# Tuning a minibinder against a bacterial DUF2190 protein

The target, a bacterial DUF2190 family protein or possibly one domain of it: MSYQPGDRFTEVAGADLSTKRYHIVKLNTDGQVVLASAATDAIIGVLDNEPKQGEVAEVVTANGQGTFRVKAANATIAKDAFITTDANGKAVATTTTGNRVIGRAVRAFAANEIGEYIKANEKY

The starting design, a 63-residue minibinder: MDMDMQELMEPVDDPFLQNLRDALREFARNNPERLRGGSGSGRAQRLFQRLLRFYQRLRRERM

Co-folded model of the target and the binder:
């Protein structure tokens, strides 16, 4: 059981995600959970467990009050930046219109660390 | 199913709801025969309905 806030969606992992907790995810064509790989993907949330392929992935959505956690890519993310995914399901800042966002940074993220974000009420 | 699809065509201003709506649209686009209630469609329909009800609940909670 998890105390993380936000609503959860559960569905079968479509790939080995056992090292990908806190990475950004989407659904593949069969409706299974895989890493998001482009900032324009239809992101469903952030992975909060370590499933192998075929096991159940738990996906946290940042819909509601509270702070949520995501793995930063190899760059810092400034406080208040809108967050999207890189090619590997890791958080990066975005100012590009059309990029999908998961939320906004609560504090600056160090590169490659787990940072905190909150629900975004608007896109950039 | 037509009313469900019509709801997915309506604009939403919340970035997360936009993402979820688009995921539903993509799933429906990739699985058209399964979502029309054809033979052998049970798993795809169950997944679509779970994701749709999740979207609908979150959309109502934005009120």
């Amino acid at each position: 059981m998890s105390y993380q806030p936000g609503d959860r969606f559960t569905e079968v992992a479509g790939a080995d995600l056992s090292t990908k907790r806190y990475h950004i995810v989407k659904l593949n064509t069969d409706g299974q959970v895989v890493l998001a790989s482009a900032a324009t993907d239809a992101i469903i949330g952030v992975l909060d467990n370590e499933p192998k392929q075929g096991e159940v992935a738990e996906v946290v959505t940042a819909n509601g009050q509270g702070t949520f956690r995501v793995k930063a890519a190899n760059a810092t993310i400034a406080k208040d930046a809108f967050i999207t995914t890189d090619a590997n399901g890791k958080a990066v800042a975005t100012t590009t219109t059309g990029n999908r966002v998961i939320g906004r940074a609560v504090r600056a993220f160090a590169a490659n660390e787990i940072g905190e974000y909150i629900k975004a009420n608007e896109k950039y | 199913m037509d009313m469900d699809m019509q709801e997915l065509m309506e604009p939403v201003d919340d970035p997360f709801l936009q993402n979820l709506r688009d995921a539903l649209r993509e799933f429906a686009r990739n699985n058209p025969e399964r979502l029309r209630g054809g033979s052998g469609s049970g798993r795809a329909q169950r997944l679509f309905q779970r994701l749709l009800r999740f979207y609908q609940r979150l959309r109502r909670e934005r009120m």

The site spans strands and loops. The binder's helix 2 runs from target residues K119 to K123, past R100, to the T29–G31 turn. Helix 4 lies across the target's F9, flanked by the acidic D7 and E11.

Every structure and binding outcome here is computed, and none has been checked by experiment. Each mutant is built on and compared with the incumbent, the best design so far.

## 1. E26R

What does reversing a charge on helix 2 do?

Result: E26R is predicted to bind more weakly. The original glutamate only grazes the target's A42, while the mutant cannot be placed on the target with confidence. So slight a contact does not explain the drop. The starting design stays.

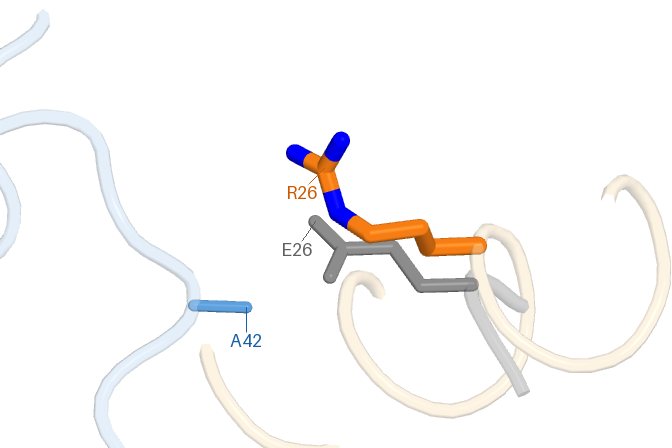
E26R near target A42, with the old side chain in gray, the new one in orange and target residues in blue. Each close-up shows one of several predicted models, with close polar atoms joined by dashes; the text follows the consensus of the predictions, so the two can differ.

## 2. D14N

What happens when the aspartate just before helix 2 becomes a neutral amide?

Result: D14N leaves predicted affinity about level. The salt bridge to target K119 gives way to faint contact with target N63 and N121. Elsewhere, binder N19 loses its hydrogen bond to target R100, and binder L47 reaches target F9. The K119 bridge seems dispensable here, but the incumbent keeps D14.

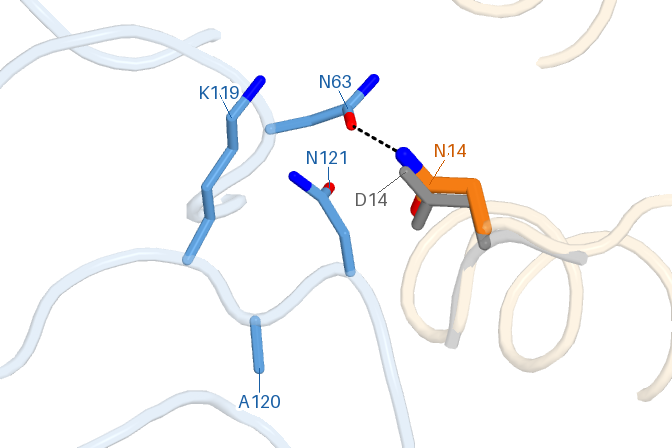
D14N with target N63, K119, A120 and N121.

## 3. F16M

How does a flexible chain compare with an aromatic ring early in helix 2?

Result: F16M is predicted to bind more tightly. Phenylalanine rests against target T61 and N63. Methionine keeps T61 and reaches I43 and I44, plausibly because it can bend toward hydrophobic surface that a rigid ring misses. Helix 4 also gains contact with target F9 and T61, although binder P15 and R43 give up some of theirs. This mutant becomes the incumbent.

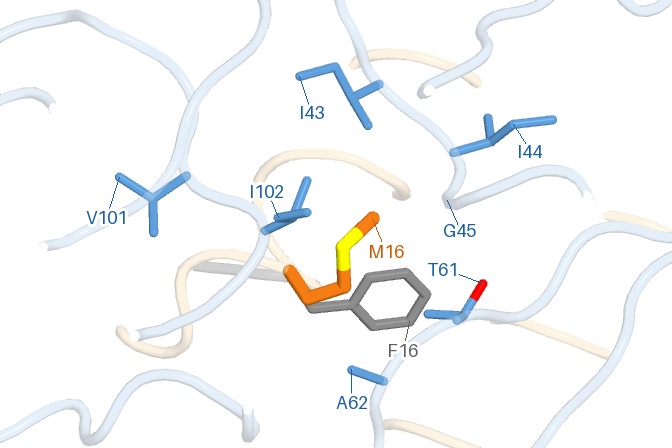
F16M among target residues including I43, I44, T61 and I102.

## 4. N19Q

What difference does one extra methylene make in helix 2?

Result: With N19Q, computed binding goes down sharply. Asparagine lies against target R100 and hydrogen-bonds to the backbone of V101, whereas the glutamine mutant has no reliable docked position. Backbone partners have little freedom to move, so the longer side chain probably puts the same amide in the wrong place. N19 stays.

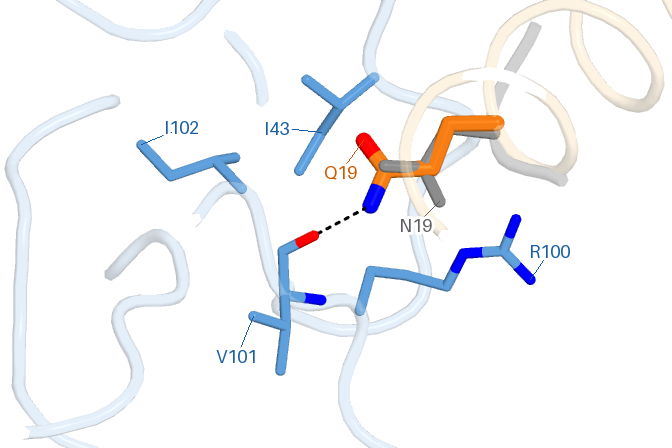
N19Q beside target I43, R100, V101 and I102.

## 5. D13H, F27L and L47K

What comes of a loop histidine, a leucine in helix 2 and a lysine in helix 4?

Result: Predicted affinity hardly moves. Binder K47 forms a salt bridge with target E11 and still meets G31, but lacks leucine's contact with F9. At binder position 27, leucine only brushes the G31 that phenylalanine lay against. Neither residue at position 13 holds a contact. Binder M16 and R50 also lose contacts, so gains and losses may cancel. None of these substitutions is kept.

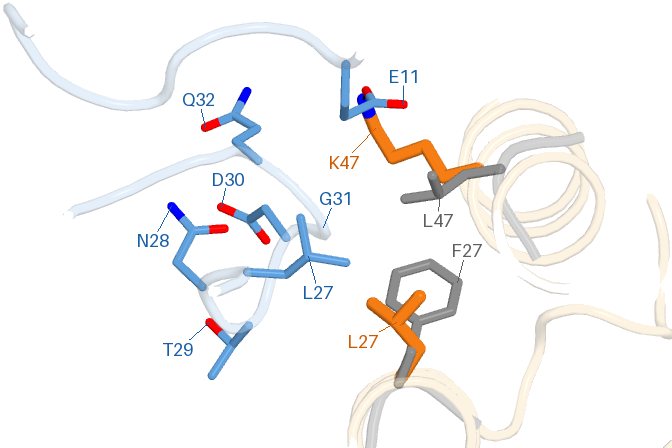
L47K and F27L with target E11 and the stretch from L27 to Q32.

## 6. Q18E and F27I

How does helix 2 respond to an added acid and a branched aliphatic side chain?

Result: Predicted affinity increases. Binder Q18 only skims target R100, but E18 forms a salt bridge with K123. Nearby, binder P15 regains target E122 and K123, and binder R43 recovers its hydrogen bond to the backbone of target D30. Binder I27 trades the ring's contact with target G31 for a light touch on target L27. The new charge pair is an attractive explanation, though neither substitution is tested alone. Both enter the incumbent.

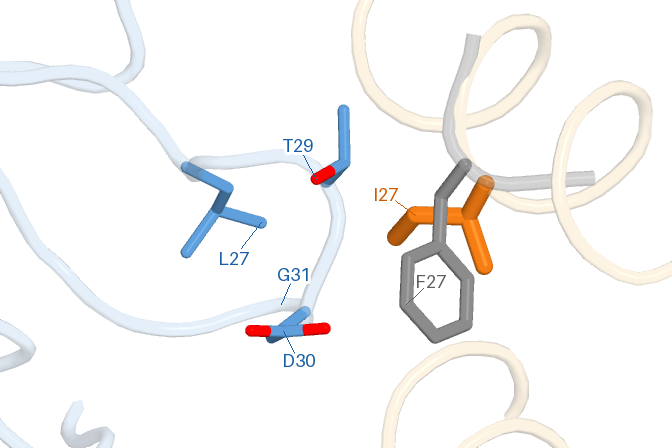
F27I near target L27, T29, D30 and G31.

## 7. D13L, D22N and L47F

What if two aspartates lose their charge and a helix 4 leucine becomes aromatic?

Result: This mutant is predicted to bind far more weakly. Its placement is too uncertain to read new contacts from. In the incumbent, D22 forms a salt bridge with target R100, L47 fits among target F9, E11, L27 and G31, and D13 grazes target N121. Losing the bridge or crowding position 47 could each be costly, but the effects cannot be separated. The incumbent stands.

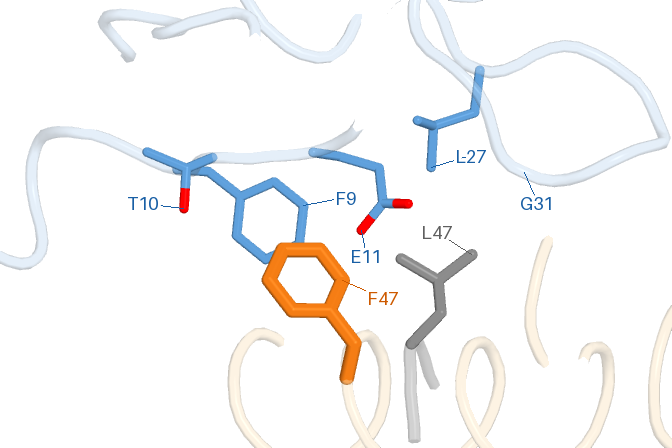
L47F, with the mutant laid onto the earlier design's pose, near target F9, E11, L27 and G31.

## 8. N30A, A44V and L47R

How do two small nonpolar residues and an arginine fare around the target's T29–G31 turn?

Result: Computed binding goes up. In helix 2, A30 settles against target T29, which asparagine hardly reached. In helix 4, V44 meets target D30, where alanine had no steady contact. Binder R47 gives up target F9 and L27 but lies along E11, G31 and Q32 and hydrogen-bonds to the backbone of D30. Arginine's long stem and polar tip seem suited to this acidic edge.

Binder N19 also gains hydrogen bonds to target R100 and the I43 backbone, while binder R43 loses its links to target E11 and D30. The credit belongs to the set, and all three substitutions carry forward.

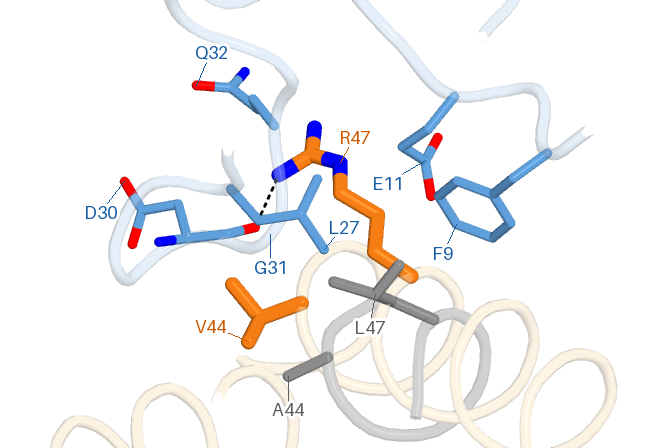
L47R and A44V with target residues including E11, D30, G31 and Q32.

## 9. G37R

What does a large charged residue do in the loop before helix 4?

Result: G37R is predicted to be harmless. Neither glycine nor arginine makes a lasting contact with the target, which probably explains the indifference. The incumbent retains glycine.

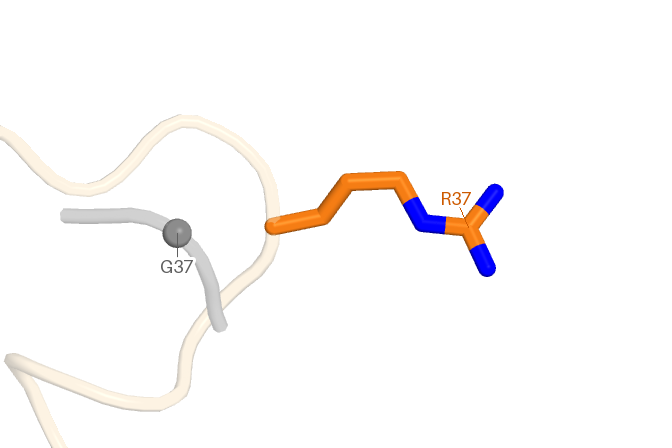
G37R, with no target residue close enough to be drawn.

## 10. E61D

Does it matter how long the acid near the end of helix 4 is?

Result: E61D makes little difference to computed binding. Binder E61 sits near the like-charged target D7. The shorter aspartate has no steady target contact, and binder R62 comes to rest against target K119. Any relief from repulsion appears too small to register, and E61 remains.

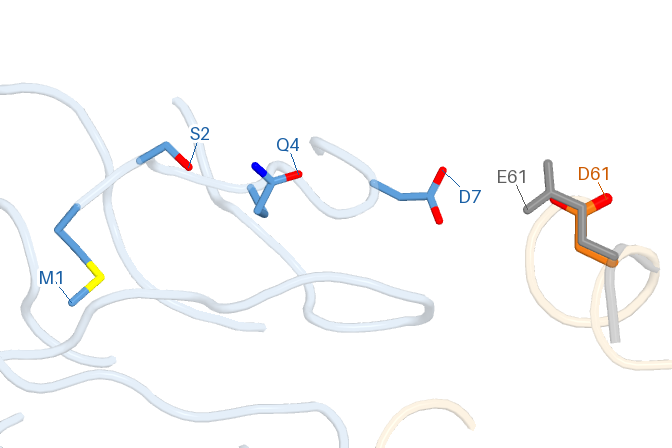
E61D near target M1, S2, Q4 and D7.

## 11. D22W and I27Y

What follows from placing two large aromatics on helix 2?

Result: Predicted affinity decreases. Binder W22 still lies against target R100 but cannot form aspartate's salt bridge. Binder Y27 spreads over target T29, D30 and G31 and hydrogen-bonds to the D30 backbone, where isoleucine met target L27 and G31. Further back, binder P15 loses target V101, and M16 loses I44 and T61. The missing bridge, or bulk that displaces the helix, may outweigh the tyrosine's gains. Neither substitution is kept.

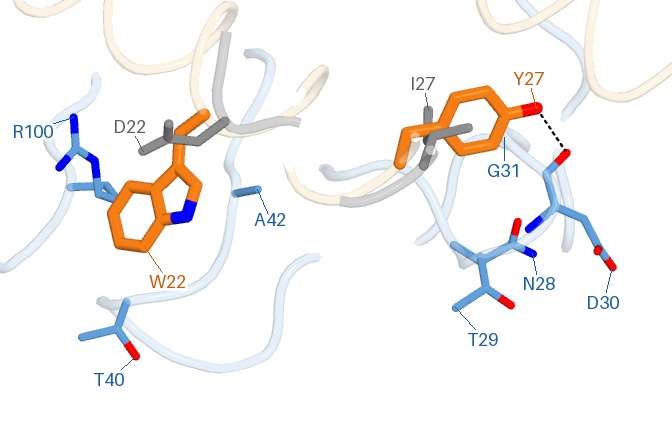
I27Y and D22W with target residues including T29, D30, G31 and R100.

## 12. N31F, R47E and R62K

What is the effect of an aromatic after helix 2, plus a charge reversal and a conservative swap in helix 4?

Result: Computed binding goes down steeply. Binder E47 puts a negative charge beside target E11 and loses arginine's hydrogen bond to the D30 backbone. Binder F31 touches target T29 but cannot replace asparagine's hydrogen bond to its backbone. Binder K62 only skims target K119 and N121, where arginine sat near the like-charged K119.

Binder L20, V44 and F54 also lose contacts. Repulsion at position 47 is a likely contributor, though it is not isolated. The incumbent is unchanged.

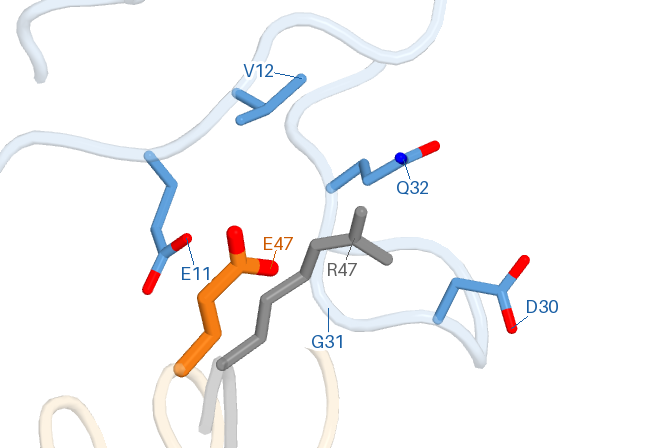
R47E with target E11, V12, D30, G31 and Q32.

## 13. E61I

How does a hydrophobic residue do near the end of helix 4?

Result: E61I is predicted to bind about as well as the incumbent. Isoleucine removes the like charge near target D7 and touches target P5. However, binder R57 loses its salt bridge to D7, and L58 loses contact with it too. The exchange looks roughly even and is not adopted.

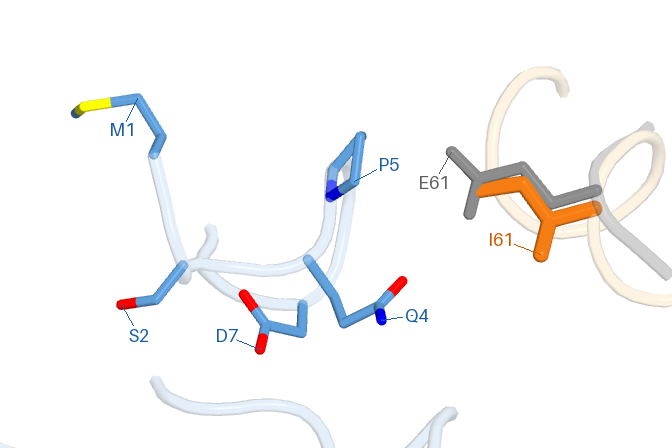
E61I near target residues including Q4, P5 and D7.

## 14. L51V

What changes when a leucine in the middle of helix 4 is shortened?

Result: Predicted affinity holds steady with L51V. Valine meets target F9 and L27 just as leucine does, and binder I27 gains contact with target T29. This hydrophobic patch seems to accept either size. The incumbent keeps leucine.

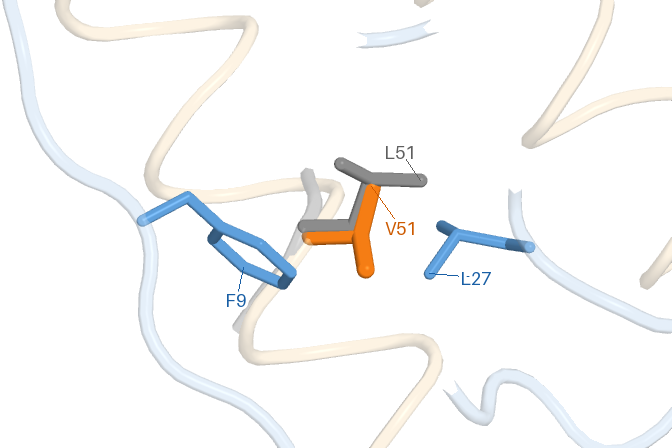
L51V against target F9 and L27.

## 15. E26R

How does the substitution from mutant 1 behave on the current incumbent?

Result: This time E26R is predicted to be harmless. In place of glutamate's faint contact with target A42, arginine lies against target T29 and hydrogen-bonds to the backbone of target L27. These contacts bring no clear gain, so E26 stays. The contrast with mutant 1 suggests that a substitution's effect depends on the design around it.

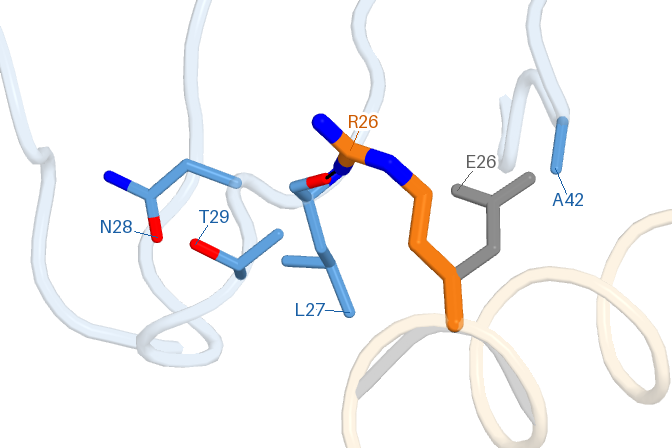
E26R with target L27, N28, T29 and A42.

## 16. E26T and E61Q

What happens when a glutamate on each contacting helix becomes neutral and polar?

Result: Computed binding is essentially unchanged. Binder T26 brushes target T29 instead of A42. Binder Q61 removes the like charge near target D7 and only grazes N63. Both positions appear peripheral, and neither substitution is kept.

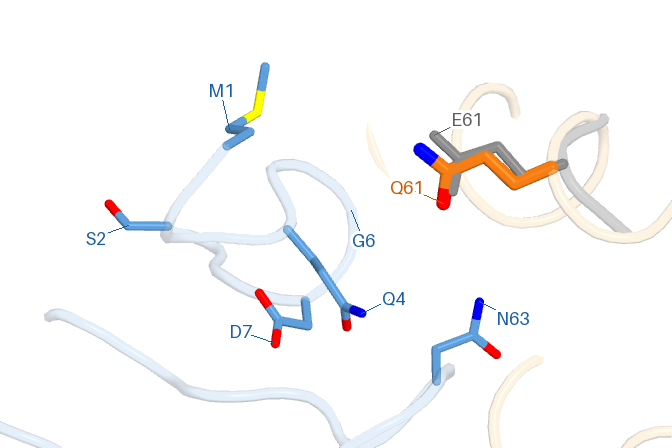
E61Q near target residues including Q4, D7 and N63.

## What this target wants

The best design overall is mutant 8, which carries F16M, Q18E, F27I, N30A, A44V and L47R. It has a confidently modelled interface and is predicted to bind far more tightly than the start.

Its sequence: MDMDMQELMEPVDDPMLENLRDALREIARANPERLRGGSGSGRVQRRFQRLLRFYQRLRRERM

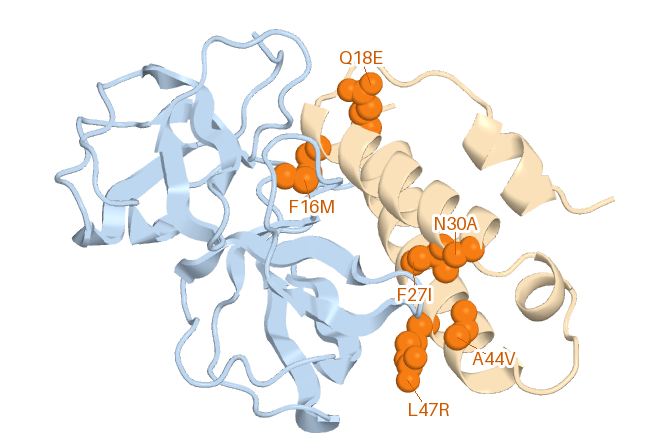
The final complex, with the target in pale blue, the binder in pale orange and side chains that differ from the start as orange spheres.

On helix 2, the predictions favor a flexible hydrophobic methionine at position 16, against target I44, T61 and I102, and a short amide at 19 that hydrogen-bonds to the target backbone. These have the clearest evidence, from single substitutions. Combined substitutions suggest acids at 18 and 22, facing target K123 and R100.

Around the target's T29–G31 turn, the favored set is isoleucine at 27, alanine at 30, asparagine at 31, valine at 44 and arginine at 47. Target F9 is covered by an aliphatic residue at 51, either leucine or valine, and by binder F54. That phenylalanine, like binder P15 and the salt-bridging R50 and R57, sits in the interface but is never varied.

The predictions argue against lengthening N19. With less certainty, they disfavor removing the acid at 22, placing large aromatics at both 22 and 27, or putting an acid or aromatic at 47. Positions 37 and 61 tolerate every substitution tried, with no predicted gain.